# Tuning a minibinder against a ricin B lectin domain

A lone tryptophan on a β-strand, flanked by loops rich in aspartate and glutamate, marks this site on a Ricin B lectin domain-containing protein. The minibinder faces it with helices 2 and 3.

Target sequence: MVHAGGIYVLKNQNTDTVLDENQGNNWVRAWGGNGGDNQKWELNRDGPGHRWWLRNIATGRYLAPENEDLGAALRTNDEPFLWHISDDEGGHRLQIHHDLDLHIDVKDASRDDDTVVLLWERKGNNQVWILEDA

Starting binder: MSLRERYEEDVGPFFRRPGEASLPQLRALARQANAAQALSLRRARESSDEGEARFYRALARRYLREKRAARRRLRELLAAQAR

Predicted starting complex, target first:
Amino acid sequence: MVHAGGIYVLKNQNTDTVLDENQGNNWVRAWGGNGGDNQKWELNRDGPGHRWWLRNIATGRYLAPENEDLGAALRTNDEPFLWHISDDEGGHRLQIHHDLDLHIDVKDASRDDDTVVLLWERKGNNQVWILEDA
Amino acid sequence: MSLRERYEEDVGPFFRRPGEASLPQLRALARQANAAQALSLRRARESSDEGEARFYRALARRYLREKRAARRRLRELLAAQAR
């Protein structure tokens, strides 16, 4: 269960890599877990529903897509961006809150470091994230 | 305003054939259809009349189909560019 104010590592159910902010350029990718603060995200709820902000612990910046189109890569911004978090397949999907067809996806389910993370339509469990207490 | 007039106001410009559109046009169609779906769902929730609510839910389903059609074509074009 996701708790407001909780700090988590988001591990991809398929690839076992984690959501990682590149501190040099603020793009977000999938990377092997290493315990760094740039792989830790504070989740906070916007109201009583399923809408959440994700703030990177290393940078204080908020997870956001570069734009809200299919295939957009992920980065961080100074302003919060709202994600819908839903339960699925024993983990969680992170979706654009006003466009639930767009999910955070590890491109091609690659296990490589520095793998692109993007918005994609619903597919397999490379879009499912296990939230591990950090 | 009648249900038909609301329908025409809300949906008219969004019905297009996505198979003939460019990448920017398909992105715009998907965004427009998504916004129209969200509006239709909101109007269904706000309706005190069940007939009106059913109309708006049906409208939301039509917009969802349009959004998904645009995105199917987008996936095809994006895959062709990547290869």
């Amino acid at each position: 269960m996701v708790h407001a104010g909780g700090i988590y590592v988001l591990k991809n159910q398929n690839t076992d890599t984690v959501l990682d902010e590149n501190q040099g350029n603020n793009w977000v990718r999938a990377w092997g877990g290493n315990g760094g603060d740039n792989q830790k995200w504070e989740l906070n709820r916007d109201g009583p529903g399923h809408r959440w902000w994700l703030r990177n612990i290393a940078t204080g910046r908020y997870l956001a897509p570069e734009n809200e189109d299919l295939g957009a890569a992920l980065r961080t911004n100074d302003e919060p961006f709202l994600w819908h978090i839903s339960d699925d397949e024993g983990g969680h999907r992170l979706q654009i809150h006003h466009d639930l067809d767009l999910h955070i996806d590890v491109k091609d389910a690659s296990r490589d470091d520095d793998t692109v993370v993007l918005l994609w339509e619903r597919k397999g469990n490379n879009q499912v994230w296990i939230l591990e207490d950090a | 305003m009648s249900l038909r007039e609301r329908y025409e106001e809300d949906v008219g410009p969004f019905f297009r054939r996505p198979g003939e559109a460019s990448l920017p046009q398909l992105r715009a169609l998907a965004r427009q259809a998504n916004a129209a779906q969200a509006l239709s769902l909101r109007r269904a929730r706000e309706s005190s009349d069940e007939g009106e609510a059913r109309f708006y839910r049906a409208l939301a389903r039509r917009y969802l189909r349009e959004k998904r059609a645009a995105r199917r074509r987008l996936r095809e074009l994006l895959a062709a560019q990547a290869r």

All structures and binding effects here are computed estimates, plausible but unmeasured. Each variant carries one binder mutation and is compared with the baseline, the best design so far.

## p.Arg71Tyr

Is p.Arg71Tyr expected to enhance or reduce affinity?

Prediction: Reduce it greatly. Arg71, on helix 3, forms a salt bridge with target Asp99 and rests against target Leu102 and Glu121. Tyrosine cannot supply that charge, and the model finds no reliable binding arrangement.

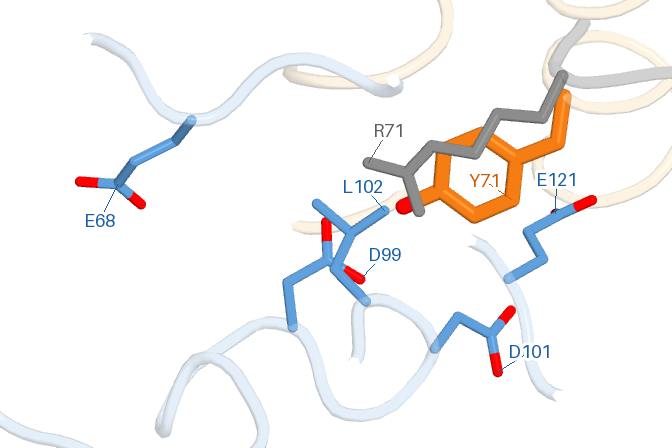
p.Arg71Tyr overlaid on the baseline pose, with the old side chain gray, the new one orange, and target residues including Asp99, Leu102 and Glu121 blue. The close-ups each come from a single predicted structure, whose polar contacts are dashed; the text counts only contacts that most of the models share.

## p.Arg75His

For binding, is p.Arg75His an improvement or a regression?

Prediction: A large regression. One turn along helix 3, Arg75 lies against target Trp120 and pairs with target Glu121. With histidine, the binder's placement becomes uncertain.

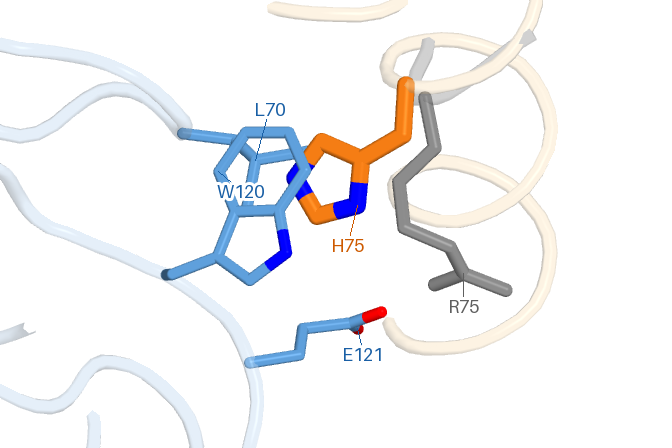
p.Arg75His overlaid on the baseline pose, near target Leu70, Trp120 and Glu121.

## p.Arg27Asn

What is the binding consequence of p.Arg27Asn?

Prediction: Enhanced binding. On helix 2, both arginine and the shorter, neutral asparagine touch target Asp69, so the contacts leave the gain unexplained. This variant becomes the baseline.

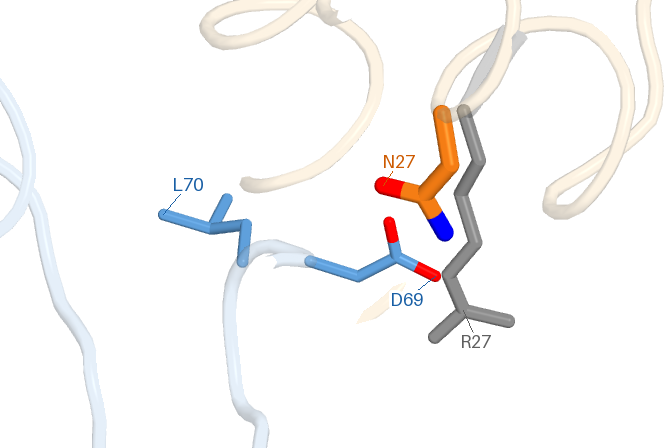
p.Arg27Asn beside target Asp69 and Leu70.

## p.Leu74Val

Is complex formation favoured or disfavoured by p.Leu74Val?

Prediction: Strongly favoured. Valine keeps this helix 3 position's contact with target Leu70, which binder Arg75 now reaches too. The smaller side chain may let the helix settle closer. The mutation is carried forward.

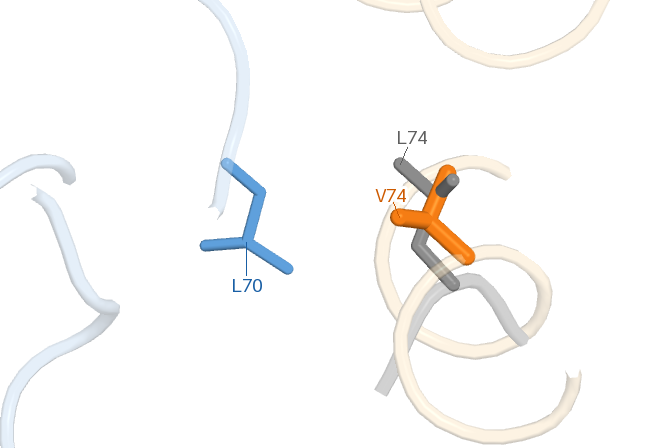
p.Leu74Val beside target Leu70.

## p.Arg73Asn

Would p.Arg73Asn bind more weakly than the baseline, or more strongly?

Prediction: Probably neither. Although on helix 3, neither side chain steadily touches the target, which may explain the tie. The baseline keeps Arg73.

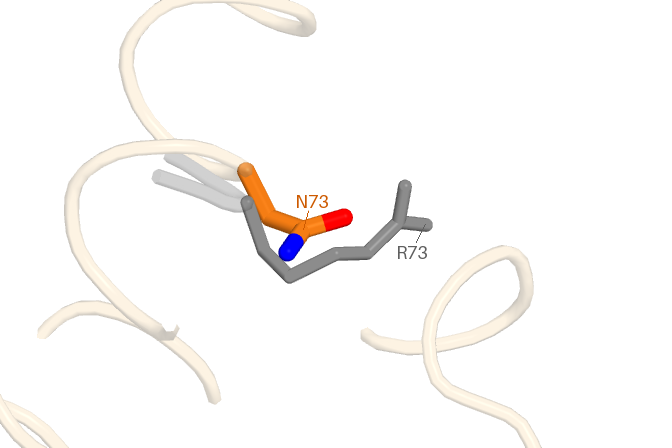
p.Arg73Asn, with no target residue near enough to draw.

## p.Asn34Tyr

Should p.Asn34Tyr raise or lower affinity?

Prediction: Lower it sharply. Asn34, on helix 2, hydrogen-bonds to the backbone of target His98 and touches target Asp99. The variant has no dependable pose, perhaps because a ring is too bulky so near that loop.

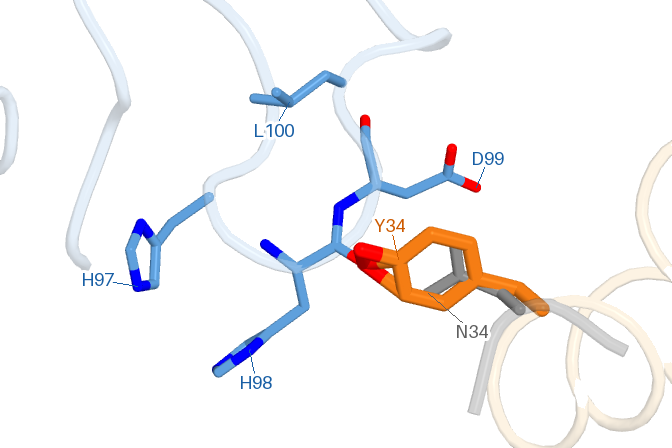
p.Asn34Tyr beside target His97, His98, Asp99 and Leu100.

## p.Leu64Glu

Is p.Leu64Glu a step forward or back for binding?

Prediction: A long step back. Leu64, on helix 3, only grazes target Asp101. Glutamate puts a negative charge beside that aspartate, probably repelling it, and binder Lys67 loses its close packing there.

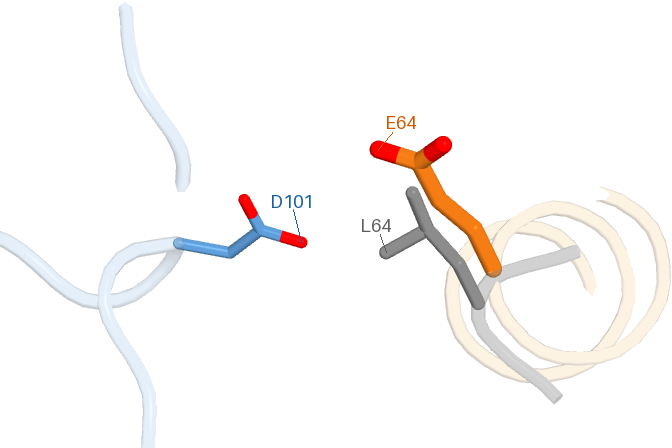
p.Leu64Glu beside target Asp101.

## p.Arg75Ala

What does p.Arg75Ala do to binding?

Prediction: It leaves binding about the same. Alanine still touches target Trp120 but gives up target Leu70 and the salt bridge to target Glu121, which binder Arg71 also stops touching. That bridge appears dispensable, though the baseline keeps Arg75.

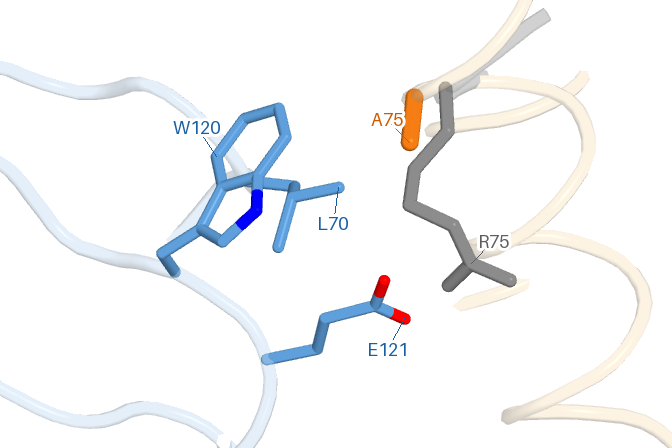
p.Arg75Ala with target Leu70, Trp120 and Glu121.

## p.Arg75Gln

Does p.Arg75Gln favour or disfavour the complex?

Prediction: It disfavours it. Glutamine retains the packing against target Leu70 and Trp120, and a hydrogen bond replaces the salt bridge to target Glu121. These contacts do not explain why it fares worse than alanine.

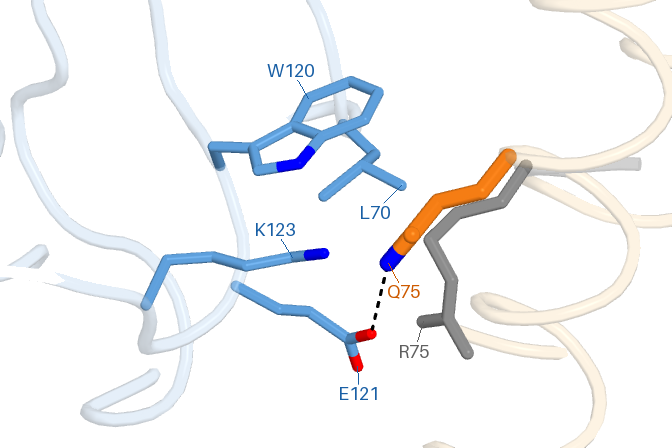
p.Arg75Gln with target Leu70, Trp120, Glu121 and Lys123.

## p.Ala38Phe

Would binding be weaker or stronger with p.Ala38Phe?

Prediction: Stronger, most likely. Ala38, on helix 2, makes no lasting contact, whereas phenylalanine reaches target His98. Its broad aromatic ring plausibly offers histidine a good packing surface. The mutation joins the baseline.

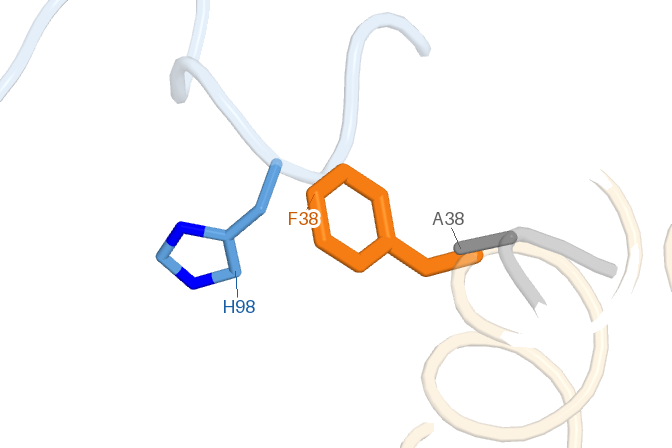
p.Ala38Phe beside target His98.

## p.Asn34Leu

Is p.Asn34Leu expected to be affinity-enhancing or affinity-reducing?

Prediction: Reducing. Leucine still touches target Asp99 but cannot hydrogen-bond to the backbone of target His98. Binder Phe38 also loses target His98, and binder Arg75 loses target Leu70, suggesting that the hydrogen bond helps seat both helices.

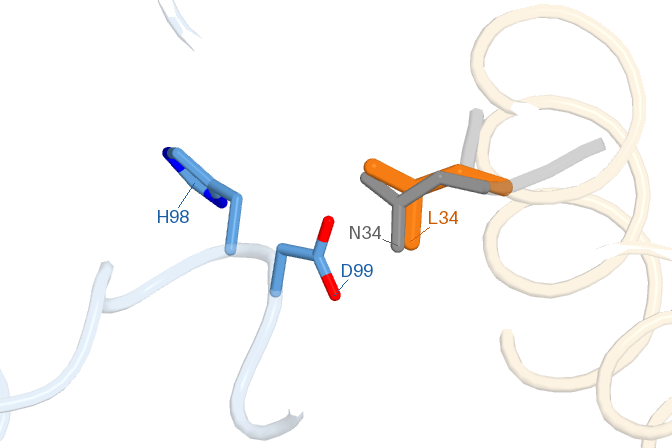
p.Asn34Leu beside target His98 and Asp99.

## p.Arg75Tyr

Does binding improve or regress with p.Arg75Tyr?

Prediction: It regresses. On the target, tyrosine keeps Trp120 but loses Leu70 and Glu121, and binder Arg71 also parts from that glutamate. Alanine tolerates the same losses, so the cost may lie in accommodating the ring.

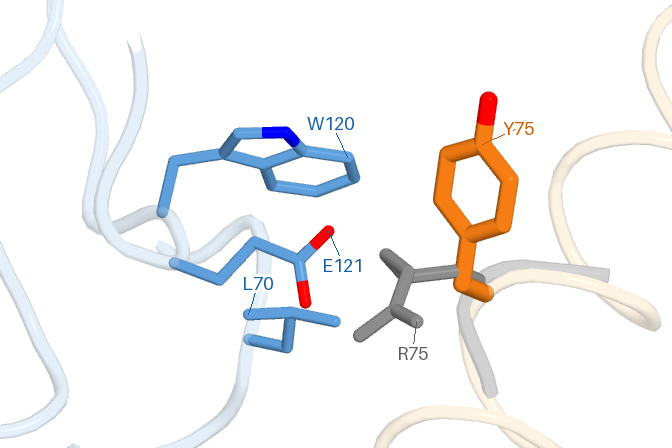
p.Arg75Tyr with target Leu70, Trp120 and Glu121.

## p.Asn27Tyr

How does p.Asn27Tyr affect binding?

Prediction: Binding is greatly reduced. Asn27 sits against target Asp69, but with tyrosine the binder cannot be placed with confidence. A large ring may fit poorly against this loop.

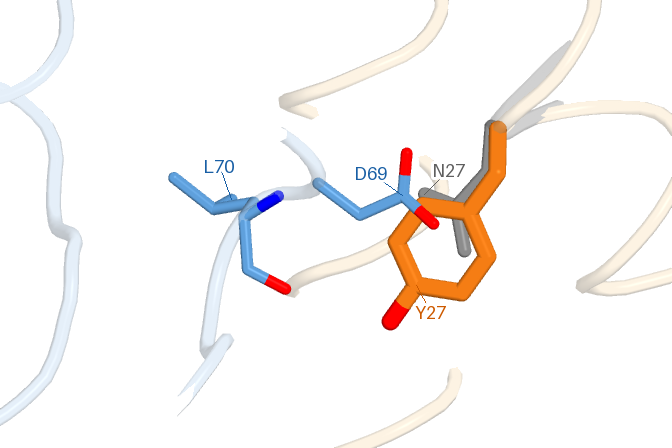
p.Asn27Tyr overlaid on the baseline pose, near target Asp69 and Leu70.

## p.Lys67Arg

Is the complex favoured or disfavoured by p.Lys67Arg?

Prediction: Strongly disfavoured. Lys67, on helix 3, forms salt bridges with target Asp99 and Asp101 and nestles against the latter. Arginine keeps all this and adds packing against target Asp99. The contacts do not account for the drop, but positive charge alone seems insufficient.

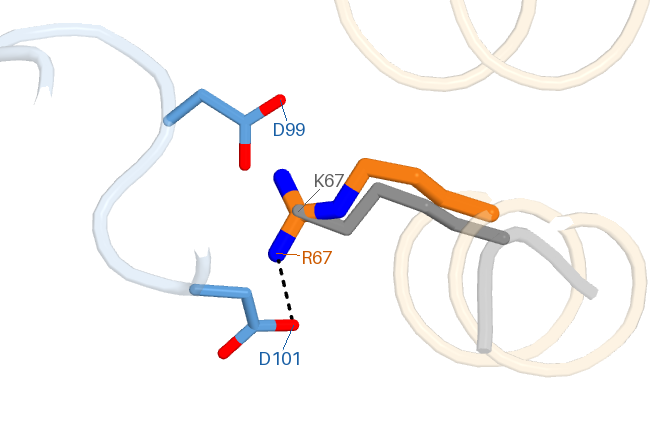
p.Lys67Arg beside target Asp99 and Asp101.

## p.Arg71Leu

Would p.Arg71Leu hold the target more loosely or more tightly?

Prediction: Far more loosely, most likely. Arginine's contacts with target Asp99, Leu102 and Glu121 give way to an uncertain pose. Since tyrosine fares similarly, hydrophobic bulk apparently cannot replace this long, charged side chain.

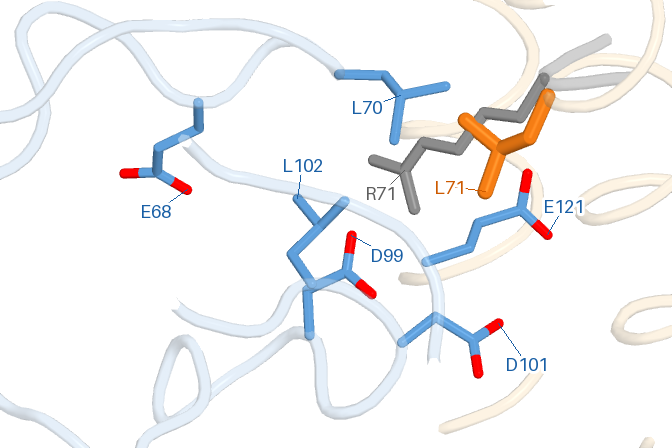
p.Arg71Leu overlaid on the baseline pose, near target residues including Asp99, Leu102 and Glu121.

## p.Lys67Asn

Is affinity expected to rise or fall with p.Lys67Asn?

Prediction: To fall steeply. Short, neutral asparagine cannot make lysine's salt bridges to target Asp99 and Asp101, and no convincing complex emerges. Given the arginine result, both charge and shape probably matter here.

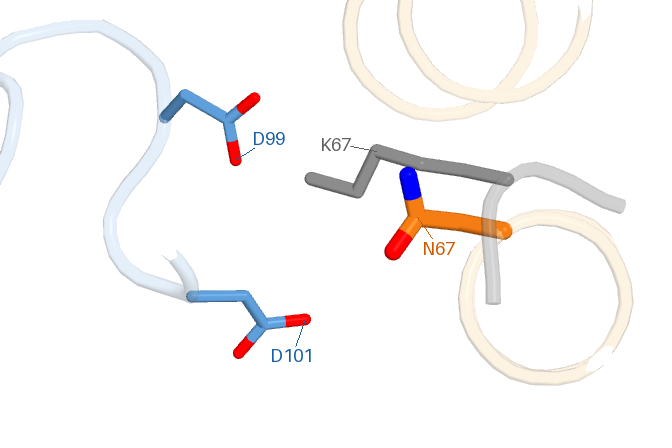
p.Lys67Asn overlaid on the baseline pose, near target Asp99 and Asp101.

## p.Asn27Arg

In binding terms, is p.Asn27Arg an improvement or a regression?

Prediction: A regression. Restoring the starting arginine keeps the contact with target Asp69 and even adds a hydrogen bond to the backbone of target Leu70, so contacts alone do not explain the loss. Taken with tyrosine, it suggests a preference for a compact residue.

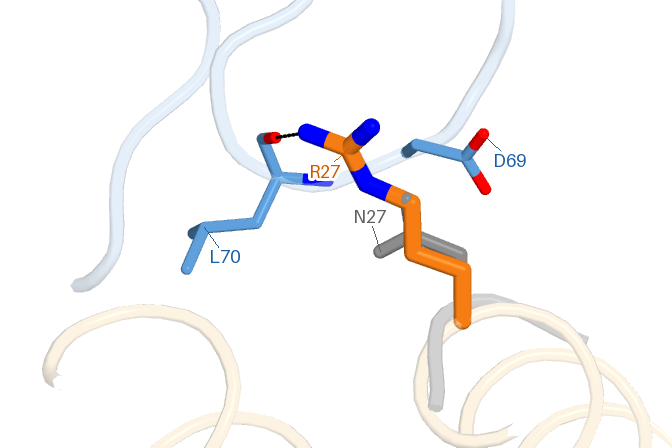
p.Asn27Arg beside target Asp69 and Leu70.

## p.Arg68Ala

What is the consequence of p.Arg68Ala for binding?

Prediction: Much reduced binding. Arg68, on helix 3, forms a salt bridge with target Asp101, while alanine makes no steady contact. Binder Lys67 also loses its packing against that aspartate, so the two basic neighbours may work together.

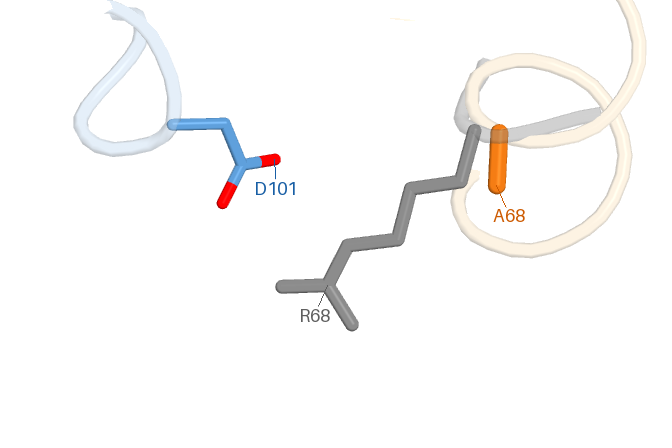
p.Arg68Ala beside target Asp101.

## p.Arg27Asn/p.Ala38Phe/p.Leu74Val

The best design overall combines these three mutations. Its interface is modelled with confidence, and it is predicted to bind far better than the start.

Final binder: MSLRERYEEDVGPFFRRPGEASLPQLNALARQANAAQFLSLRRARESSDEGEARFYRALARRYLREKRAARRRVRELLAAQAR

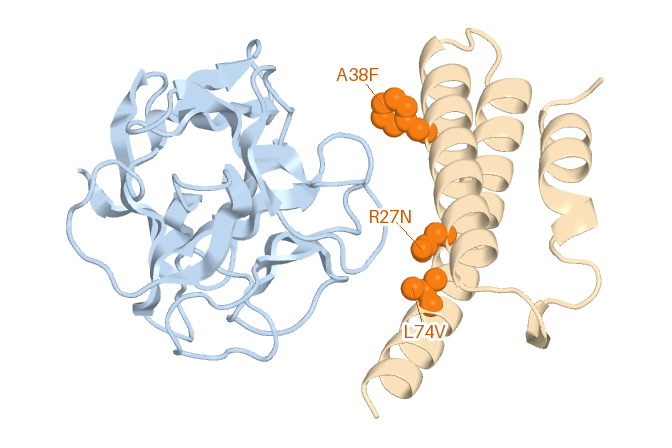
The whole final complex, with the target pale blue, the binder pale orange and the side chains of p.Arg27Asn/p.Ala38Phe/p.Leu74Val as orange spheres.

## What this target wants

The predictions favour a basic cluster on helix 3, made of Lys67, Arg68 and Arg71, facing target Asp99 and Asp101. Further along, they prefer valine to leucine at binder position 74, against target Leu70. Binder position 75, against target Trp120, accepts arginine or alanine but does worse with glutamine, tyrosine and especially histidine.

On helix 2, they favour a compact Asn27 beside target Asp69, Asn34 for its hydrogen bond to the backbone of target His98, and an aromatic Phe38 against that same histidine. Binder Arg31 pairs with target Asp69 and binder Leu78 touches target Trp120, though no variant tests either.

The predictions argue against an acidic residue at binder position 64, tyrosine at 27 or 34, arginine at 27, leucine at 34, and neutral replacements in the basic cluster. Even arginine in place of binder Lys67 is expected to be costly, so keeping a charge or adding a contact does not by itself make a better design.